The target is a bacterial phage tail fibre protein N-terminal domain-containing protein.

Target sequence: MITDDLSLTGHVVVRLNDEIVQEVDNLVVTAGKNYVASRMKDATATAMSHMAVGSSNTAAAANQTALVTEVARVALTSTTVTAADVVYVGTYGSGTGTGTLNEAGILNAASGGTMLARVVFSGAISKGANDSMTITWTVTAG

Starting binder sequence: SADEKQFRNFLDIQRANFETFLEQMIAEGELSKKEAKRILKEFKKMLKDAWKEFLKNKDKPDFDFQDFLNEKGEEFQDFRQAVANQ

Computed backbone of the complex, before any changes:
Amino acid sequence: MITDDLSLTGHVVVRLNDEIVQEVDNLVVTAGKNYVASRMKDATATAMSHMAVGSSNTAAAANQTALVTEVARVALTSTTVTAADVVYVGTYGSGTGTGTLNEAGILNAASGGTMLARVVFSGAISKGANDSMTITWTVTAG
Amino acid sequence: SADEKQFRNFLDIQRANFETFLEQMIAEGELSKKEAKRILKEFKKMLKDAWKEFLKNKDKPDFDFQDFLNEKGEEFQDFRQAVANQ
């Protein structure tokens, strides 16, 4: 029997001073799947608008609704749809997100909100105060 | 200090996120406003206690700020999860 399965998957590329330092895949959390269902019904739920980073390497789990140790959140620099991909870009300039980073998330508010997805990096990223970091996060329906 | 500024900012982020989380639970019918007010007061006490603990320990030679920060993140996430599961 052949079935037509649909999943949400993500791929995260982190650049520090324009050099790729991390590539990892993410977990789309339960609240994110619920959010997608809500948006299939109508546009009442607010679109994903922010990206957060944090310092916890606590393993990804479907029931998570926030980062464990969020240390910064920025408005998305861009959101681009191409076919079944949504590409979210977050930019953390000098002084933003300084510290040891192990997690990131996509959210639909400047504070709180609904988390679509969380990633735990494969290794810690040390962002210095003078570093510029860009996270490119592609979520694919497929 | 850099650690002090980062921890103050972290606590501000936690408070704002938790307040918004409670507003969502009220909107979804999961909490009354009275329940949310009580829970927020308890969370604010947790933030205040975390600040005091930071100040007490920050200058000790064996203090590891990153471990402390992550410990508090777990503590606050556990509290949020307990509220979500009630």

Every structure and outcome here is a computed prediction, and none has been confirmed by experiment.

Q: Are Ile13Arg, Glu74Phe and Gln81Thr likely to make the binder stickier toward the target?

A: No, it is predicted to be far less sticky. In the starting design, our reference, Ile13 on helix 1 rests against target Glu70 and Val71. On helix 3, Glu74 hydrogen-bonds to target Thr58 and leans on Val68, while Gln81 has no steady partner. The variant cannot be placed reliably. Trading a hydrophobic contact for a charge, or a hydrogen bond for an aromatic ring, could each be costly.

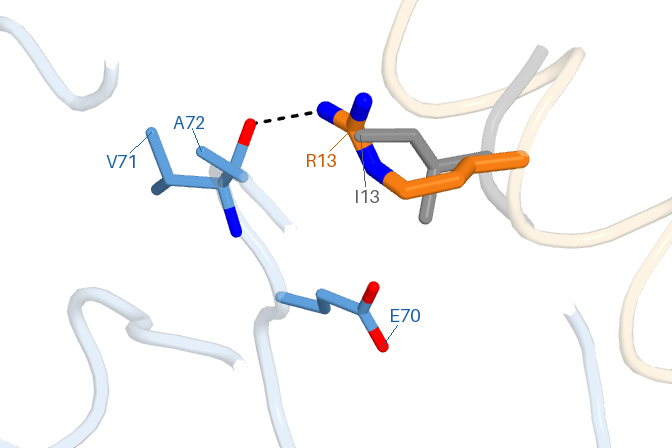
Ile13Arg near target Glu70, Val71 and Ala72, with the old side chain in gray, the new one in orange and target residues in blue. Dashes in these pictures mark polar contacts in a single prediction; the discussion ignores those that don't recur across predictions.

Q: Do Ile13Leu and Arg80His improve, impair or maintain binding?

A: They are predicted to impair it. The binder's Leu13 keeps isoleucine's contacts and also reaches target Ala72. But His80, on helix 3, loses arginine's hydrogen bond to target Thr65, and binder Asn9 lets go of the target's Val71 backbone. The extra packing apparently cannot cover those losses.

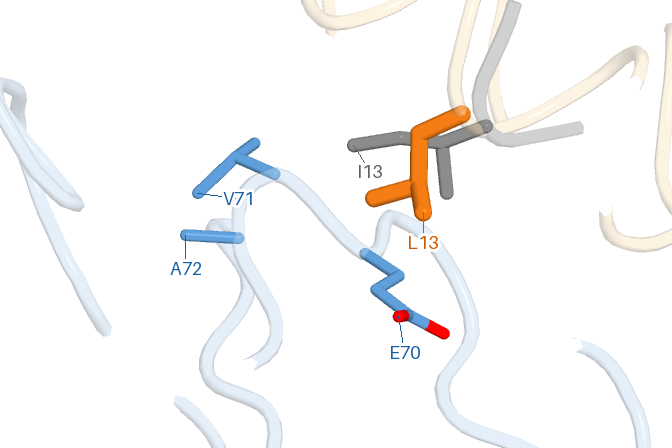
Ile13Leu beside target Glu70, Val71 and Ala72.

Q: Do Lys5Ala and Arg80Gln weaken the interaction?

A: No, the modelled interaction tightens, and this variant becomes the reference. Binder position 5, on helix 1, has no steady target contact before or after. Gln80 keeps the hydrogen bond to target Thr65, so that bond needs no positive charge.

Helix 1 also rearranges its contacts. Gln14 gains a hydrogen bond to the target's Val68 backbone, Asn17 meets target Ala66, and Thr20 meets target Gly113. The binder gives up its contacts with target Val71 and Asn17's bond to the Gly112 backbone. Neither replacement can be credited alone.

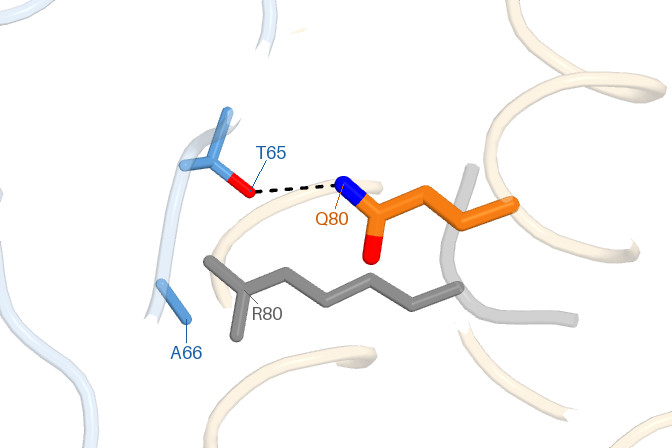
Arg80Gln beside target Thr65 and Ala66.

Q: What's Asn17Glu likely to do to binding?

A: It is expected to diminish it sharply. The binder's Asn17, on helix 1, sits against target Ala66 and hydrogen-bonds to Glu70. With glutamate, the complex has no dependable arrangement. The new side chain is longer, cannot donate a hydrogen bond when charged, and may repel that acidic partner.

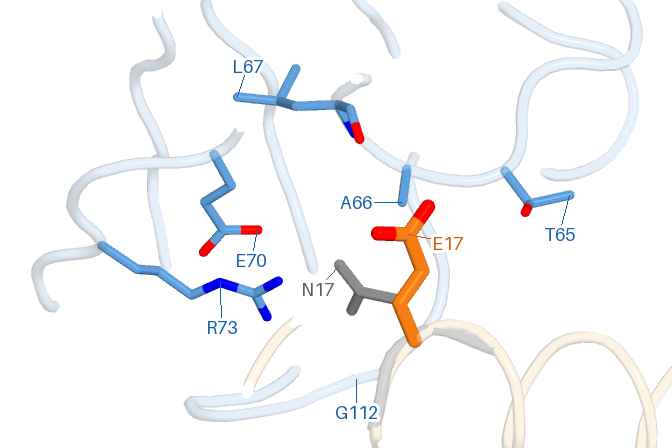
Asn17Glu overlaid on the reference pose, with target Ala66, Glu70 and Arg73 among the residues drawn.

Q: Is Asn17Gln likely to make the binder stickier?

A: No, the prediction is far less sticky, again with no trustworthy placement. Glutamine keeps asparagine's neutral amide and adds just one methylene, so charge cannot be the whole story at binder position 17. The fit against target Ala66 and Glu70 seems to depend on length.

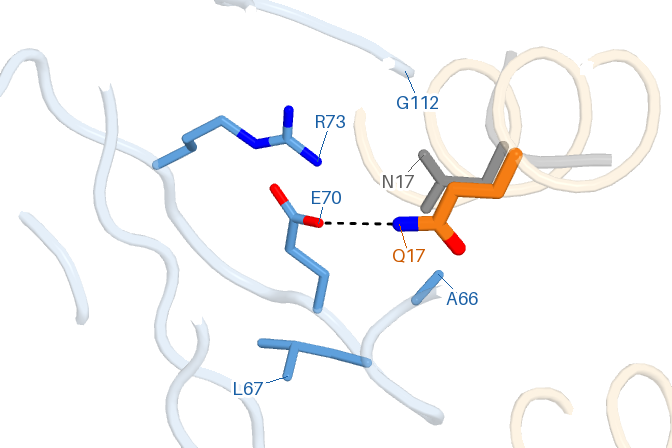
Asn17Gln near target Ala66, Leu67, Glu70, Arg73 and Gly112.

Q: Does Ala16Ser improve, impair or maintain binding?

A: It impairs predicted binding. Both side chains only graze target Ser111 and Gly112 from helix 1, so the contacts don't explain the drop. Serine favors helices less than alanine does, which may contribute.

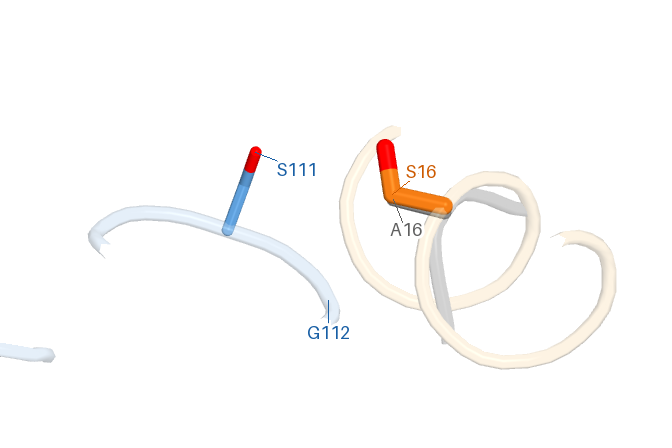
Ala16Ser beside target Ser111 and Gly112.

Q: Does Thr20Ser weaken the interaction?

A: No, the computed interaction tightens, and Ser20 joins the reference. The binder's Thr20, on helix 1, lies against target Gly112 and Gly113. Serine stays against Gly112 and forms a hydrogen bond to the backbone of Gly113. Glycines leave their backbone accessible, and shedding threonine's methyl group probably lets the hydroxyl take advantage.

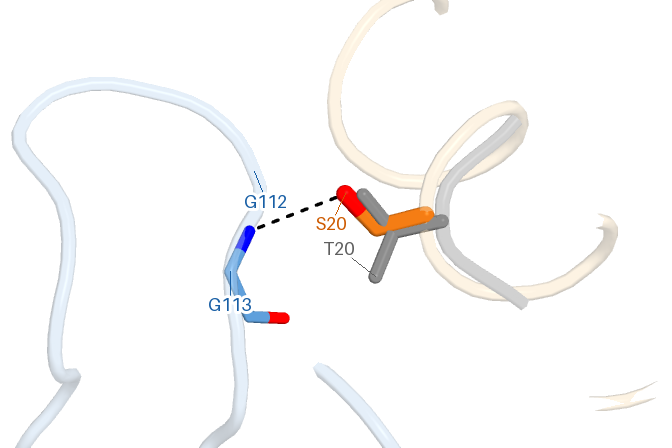
Thr20Ser beside target Gly112 and Gly113.

Q: What are Gln24Met, Gln66Val and Leu69Met likely to do to binding?

A: They are predicted to enhance it, and all three carry into the new reference. On helix 1, Gln24 only brushes target Ala31 and Thr65, whereas Met24 settles against Thr65. On helix 3, Val66 gives up glutamine's hydrogen bond to target Ser55, and Met69 keeps leucine's contact with target Thr69.

Nearby, binder Asn70 gains hydrogen bonds to target Thr69 and the Ser55 backbone. Binder Ser20 adds packing against target Gly113, while binder Gln77 eases off target Val68. Flexible methionines may mold well to the threonines, but no replacement's share is isolated.

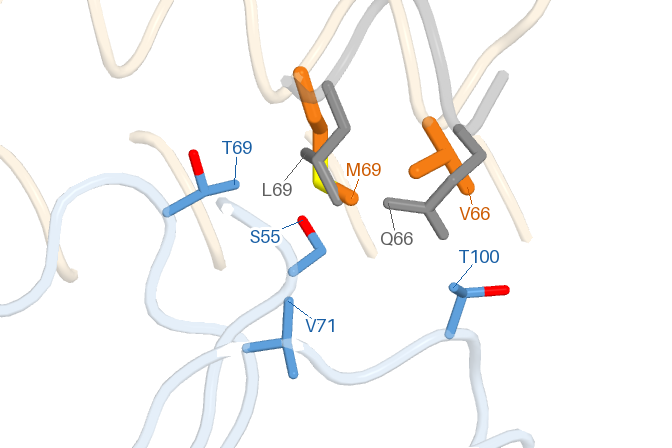
Leu69Met and Gln66Val with target Ser55, Thr69, Val71 and Thr100.

Q: Is Asn17Phe likely to make the binder stickier?

A: No, it is modelled as far less sticky and finds no convincing position on the target. In the current reference, Asn17 touches target Ala66 and hydrogen-bonds to both Glu70 and Arg73. A phenyl ring can make neither bond. Like glutamate and glutamine, it is also larger than asparagine, which suggests a tight polar site.

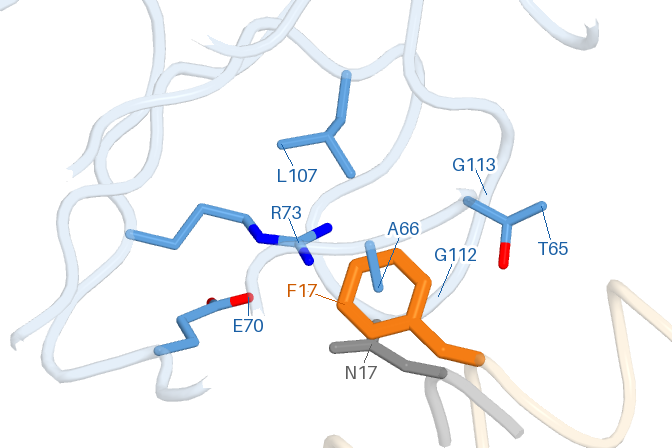
Asn17Phe among target residues including Ala66, Glu70, Arg73 and Gly112.

Q: Do Val66Ile and Gln80Lys improve, impair or maintain binding?

A: The prediction is that they impair it. The binder's Ile66, like valine, scarcely reaches target Ser55. Lys80 loses glutamine's hydrogen bond to target Thr65 and only skims Thr65 and Ala66. That is the likelier cause, echoing the earlier variant with His80.

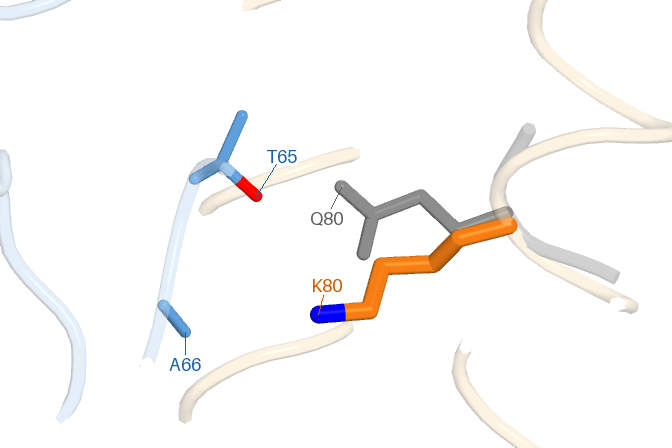
Gln80Lys beside target Thr65 and Ala66.

Q: Do Gly73Phe, Glu74Met and Gln80His weaken the interaction?

A: Yes, the predicted interaction is much weaker, and no reliable complex emerges. All three sit on binder helix 3. Gly73 lies just off target Val68 and Thr69, where a ring may not fit. Methionine cannot reproduce Glu74's hydrogen bond to target Thr58, and histidine has already missed target Thr65 once. Any of these could contribute.

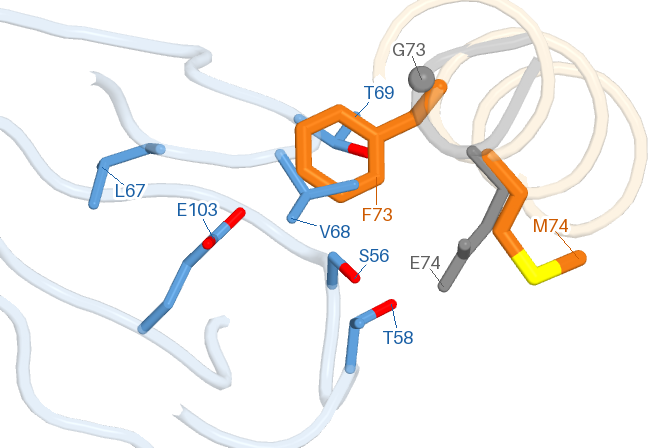
Gly73Phe and Glu74Met overlaid on the reference pose, near target Thr58, Val68 and Thr69.

Q: What's Phe10Tyr likely to do to binding?

A: It is computed to diminish it greatly. Both rings, on binder helix 1, press against target Thr69, and binder Asn70 even gains a contact with target Ser56. The contacts don't account for the loss. One possibility is that tyrosine's hydroxyl ends up enclosed without a hydrogen-bond partner.

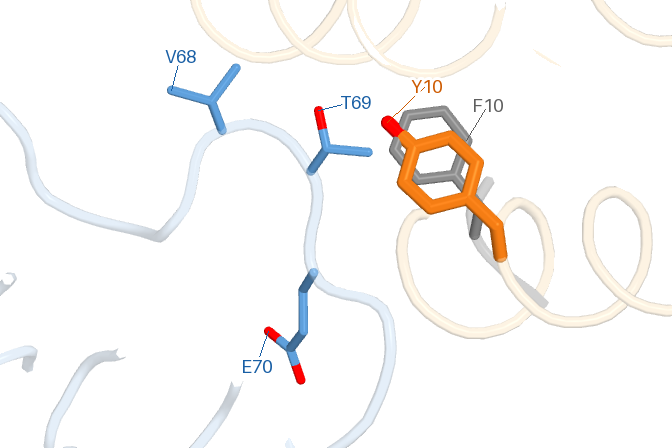
Phe10Tyr beside target Val68, Thr69 and Glu70.

Q: Are Glu71Lys and Gln81Leu likely to make the binder stickier?

A: No, predicted stickiness is about the same, and the reference stays as it is. On helix 3, binder position 71 has no steady target contact with either charge. Leu81 rests against target Asn63, which glutamine only grazes, and binder Asn70 adds packing against target Thr69. These added contacts seem to count for little.

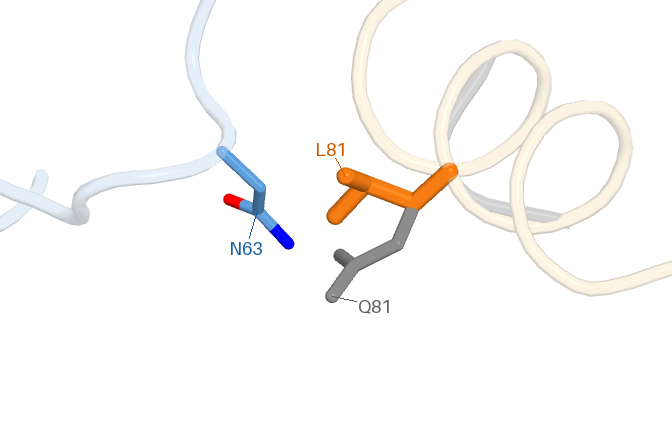
Gln81Leu beside target Asn63.

Q: Do Ile13Asn, Met24Leu and Gln80Lys improve, impair or maintain binding?

A: They impair modelled binding severely. The binder's Asn13 still touches target Glu70, though with less hydrophobic surface. Leu24 loses methionine's close contact with target Thr65, and Lys80 again drops the hydrogen bond to it. Binder Asn70 also loses its bond to the target's Ser55 backbone.

New contacts from binder Ala16 and Asn17 to target Ser111 and Gly112, respectively, don't make up the difference. Loosening the hold on Thr65 from both helices may be much of the problem.

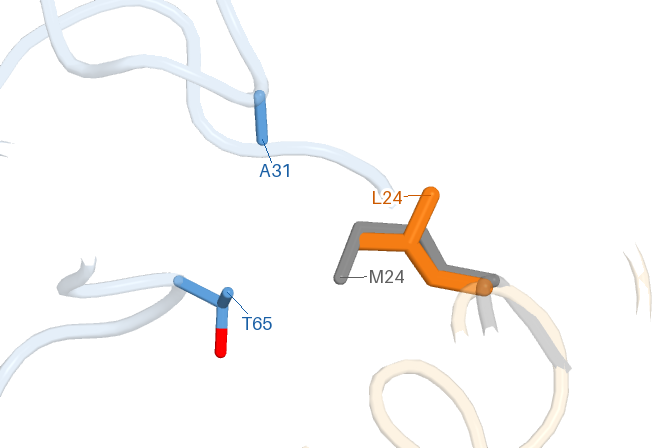
Met24Leu beside target Ala31 and Thr65.

Q: Do Met24Thr, Val66Asn and Gly73Phe weaken the interaction?

A: Yes, they are expected to weaken it greatly, leaving the binder's placement uncertain. Threonine may be too short to replace Met24 against target Thr65, while Val66 has little contact with target Ser55 to lose. Phenylalanine again fills the gap between binder Gly73 and target Val68 and Thr69, making crowding a recurring suspect.

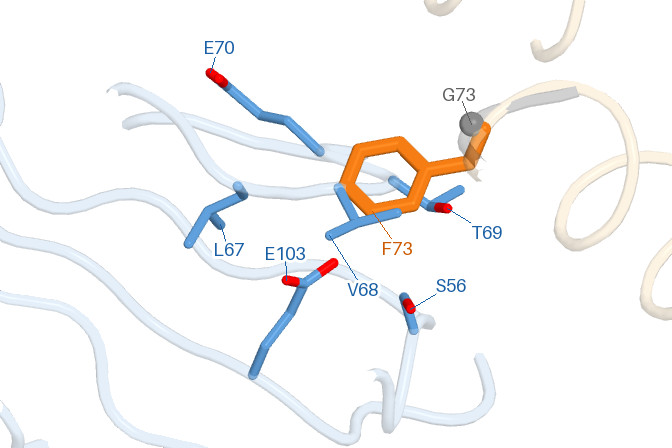
Gly73Phe overlaid on the reference pose, with target Leu67, Val68 and Thr69 among its neighbors.

Q: What are Glu74Asn and Gln77Glu likely to do to binding?

A: They are predicted to diminish it substantially. On binder helix 3, Asn74 keeps the hydrogen bond to target Thr58 but loses glutamate's packing against it. Gln77 lightly touches target Thr58, Gln64 and Val68, whereas Glu77 brushes only Gln64. These are modest changes for so large a drop, and moving the negative charge along the helix may also matter.

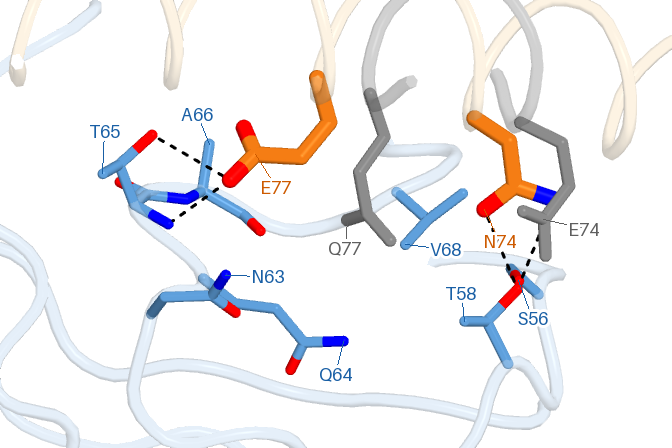
Gln77Glu and Glu74Asn near target Thr58, Gln64 and Val68.

Q: Are Phe21Glu and Met69Asp likely to make the binder stickier?

A: No, it is computed to be far less sticky, with no credible docking. The binder's Phe21, on helix 1, only skims target Thr65, while Met69 lies against target Thr69. Both replacements swap a hydrophobic side chain for an acid. Keeping those charges away from water would be expensive and might also disturb the binder's own fold.

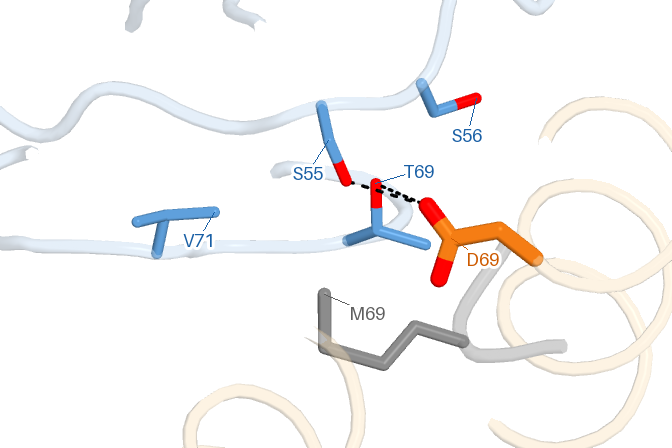
Met69Asp near target Ser55, Ser56, Thr69 and Val71.

Q: Do Ala16Tyr, Gly73Leu and Glu74Gln improve, impair or maintain binding?

A: They are predicted to impair it heavily, and the binding geometry is unresolved. Binder Ala16 sits just off target Ser111 and Gly112, and Gly73 just off target Val68 and Thr69, so bulk at either may push the proteins apart. Gln74 could in principle still bond to target Thr58. Every variant that enlarges Gly73 fares poorly, although each carries other replacements too.

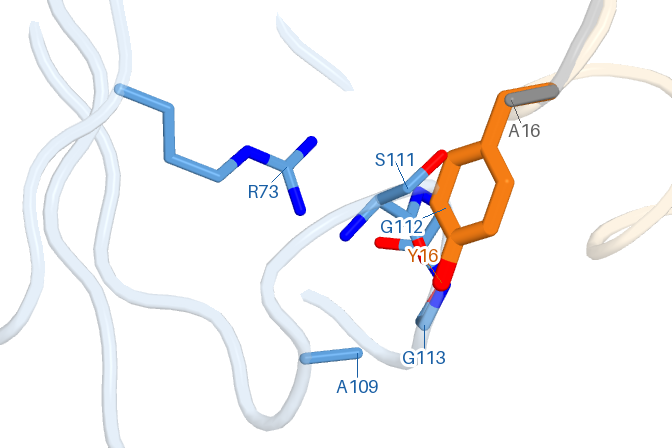
Ala16Tyr overlaid on the reference pose, near target Arg73, Ser111, Gly112 and Gly113.

Q: Do Val66Arg and Asn70Thr weaken the interaction?

A: Yes, the modelled interaction is much weaker. The binder's Arg66 trades valine's faint contact with target Ser55 for faint contacts with Thr98 and Gly99. Thr70 still hydrogen-bonds to target Ser55 and, through its own backbone, to target Thr69. But it loses asparagine's bond to the Ser55 backbone and shifts its packing to Ser56. Binder Glu74 also switches its hydrogen bond from target Thr58 to Ser56, and binder Gln77 meets target Val68. This reshuffled polar network probably fits less well, though the replacements can't be separated.

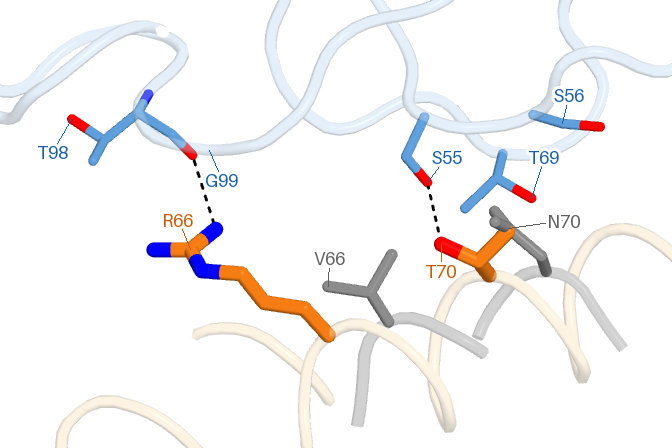
Asn70Thr and Val66Arg with target Ser55, Ser56, Thr69, Thr98 and Gly99.

The best design overall carries Lys5Ala, Thr20Ser, Gln24Met, Gln66Val, Leu69Met and Arg80Gln. It is predicted to bind far better than the starting design, with a confidently modelled interface.

Final binder sequence: SADEAQFRNFLDIQRANFESFLEMMIAEGELSKKEAKRILKEFKKMLKDAWKEFLKNKDKPDFDFVDFMNEKGEEFQDFQQAVANQ

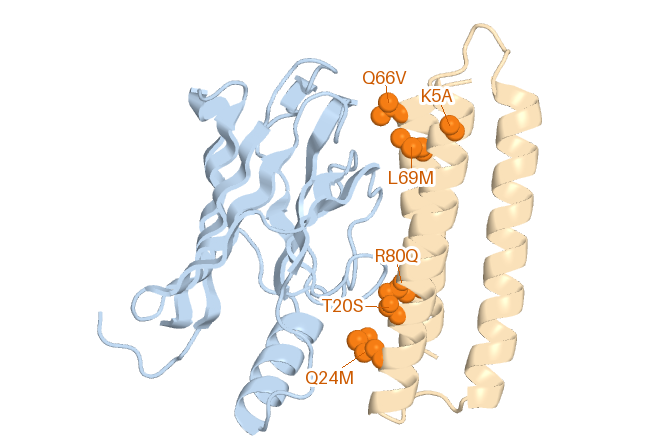
The final complex, with the target in pale blue, the binder in pale orange and side chains that differ from the start as orange spheres.

So what does this target want? The predictions favor closely fitted polar side chains, supported by hydrophobic packing, on binder helices 1 and 3. On helix 1, that means the short amide of Asn17 for target Glu70 and Arg73, and the small hydroxyl of Ser20 for the target's Gly113 backbone. Binder Gln14 adds a bond to the target's Val68 backbone. On helix 3, the favored hydrogen bonds run from Asn70 to target Ser55 and Thr69, from Glu74 to target Thr58, and from Gln80 to target Thr65.

For packing, the predictions favor binder Phe10 and Met69 against target Thr69, Ile13 against target Glu70, and Met24 against target Thr65.

The clearest things to avoid, each seen in a single replacement, are larger side chains at binder position 17, tyrosine at 10 and serine at 16. With less certainty, because other replacements came along, the predictions also disfavor bulk at binder Gly73, acids at 21 and 69, shorter side chains at 70 and 74, and lysine or histidine at 80.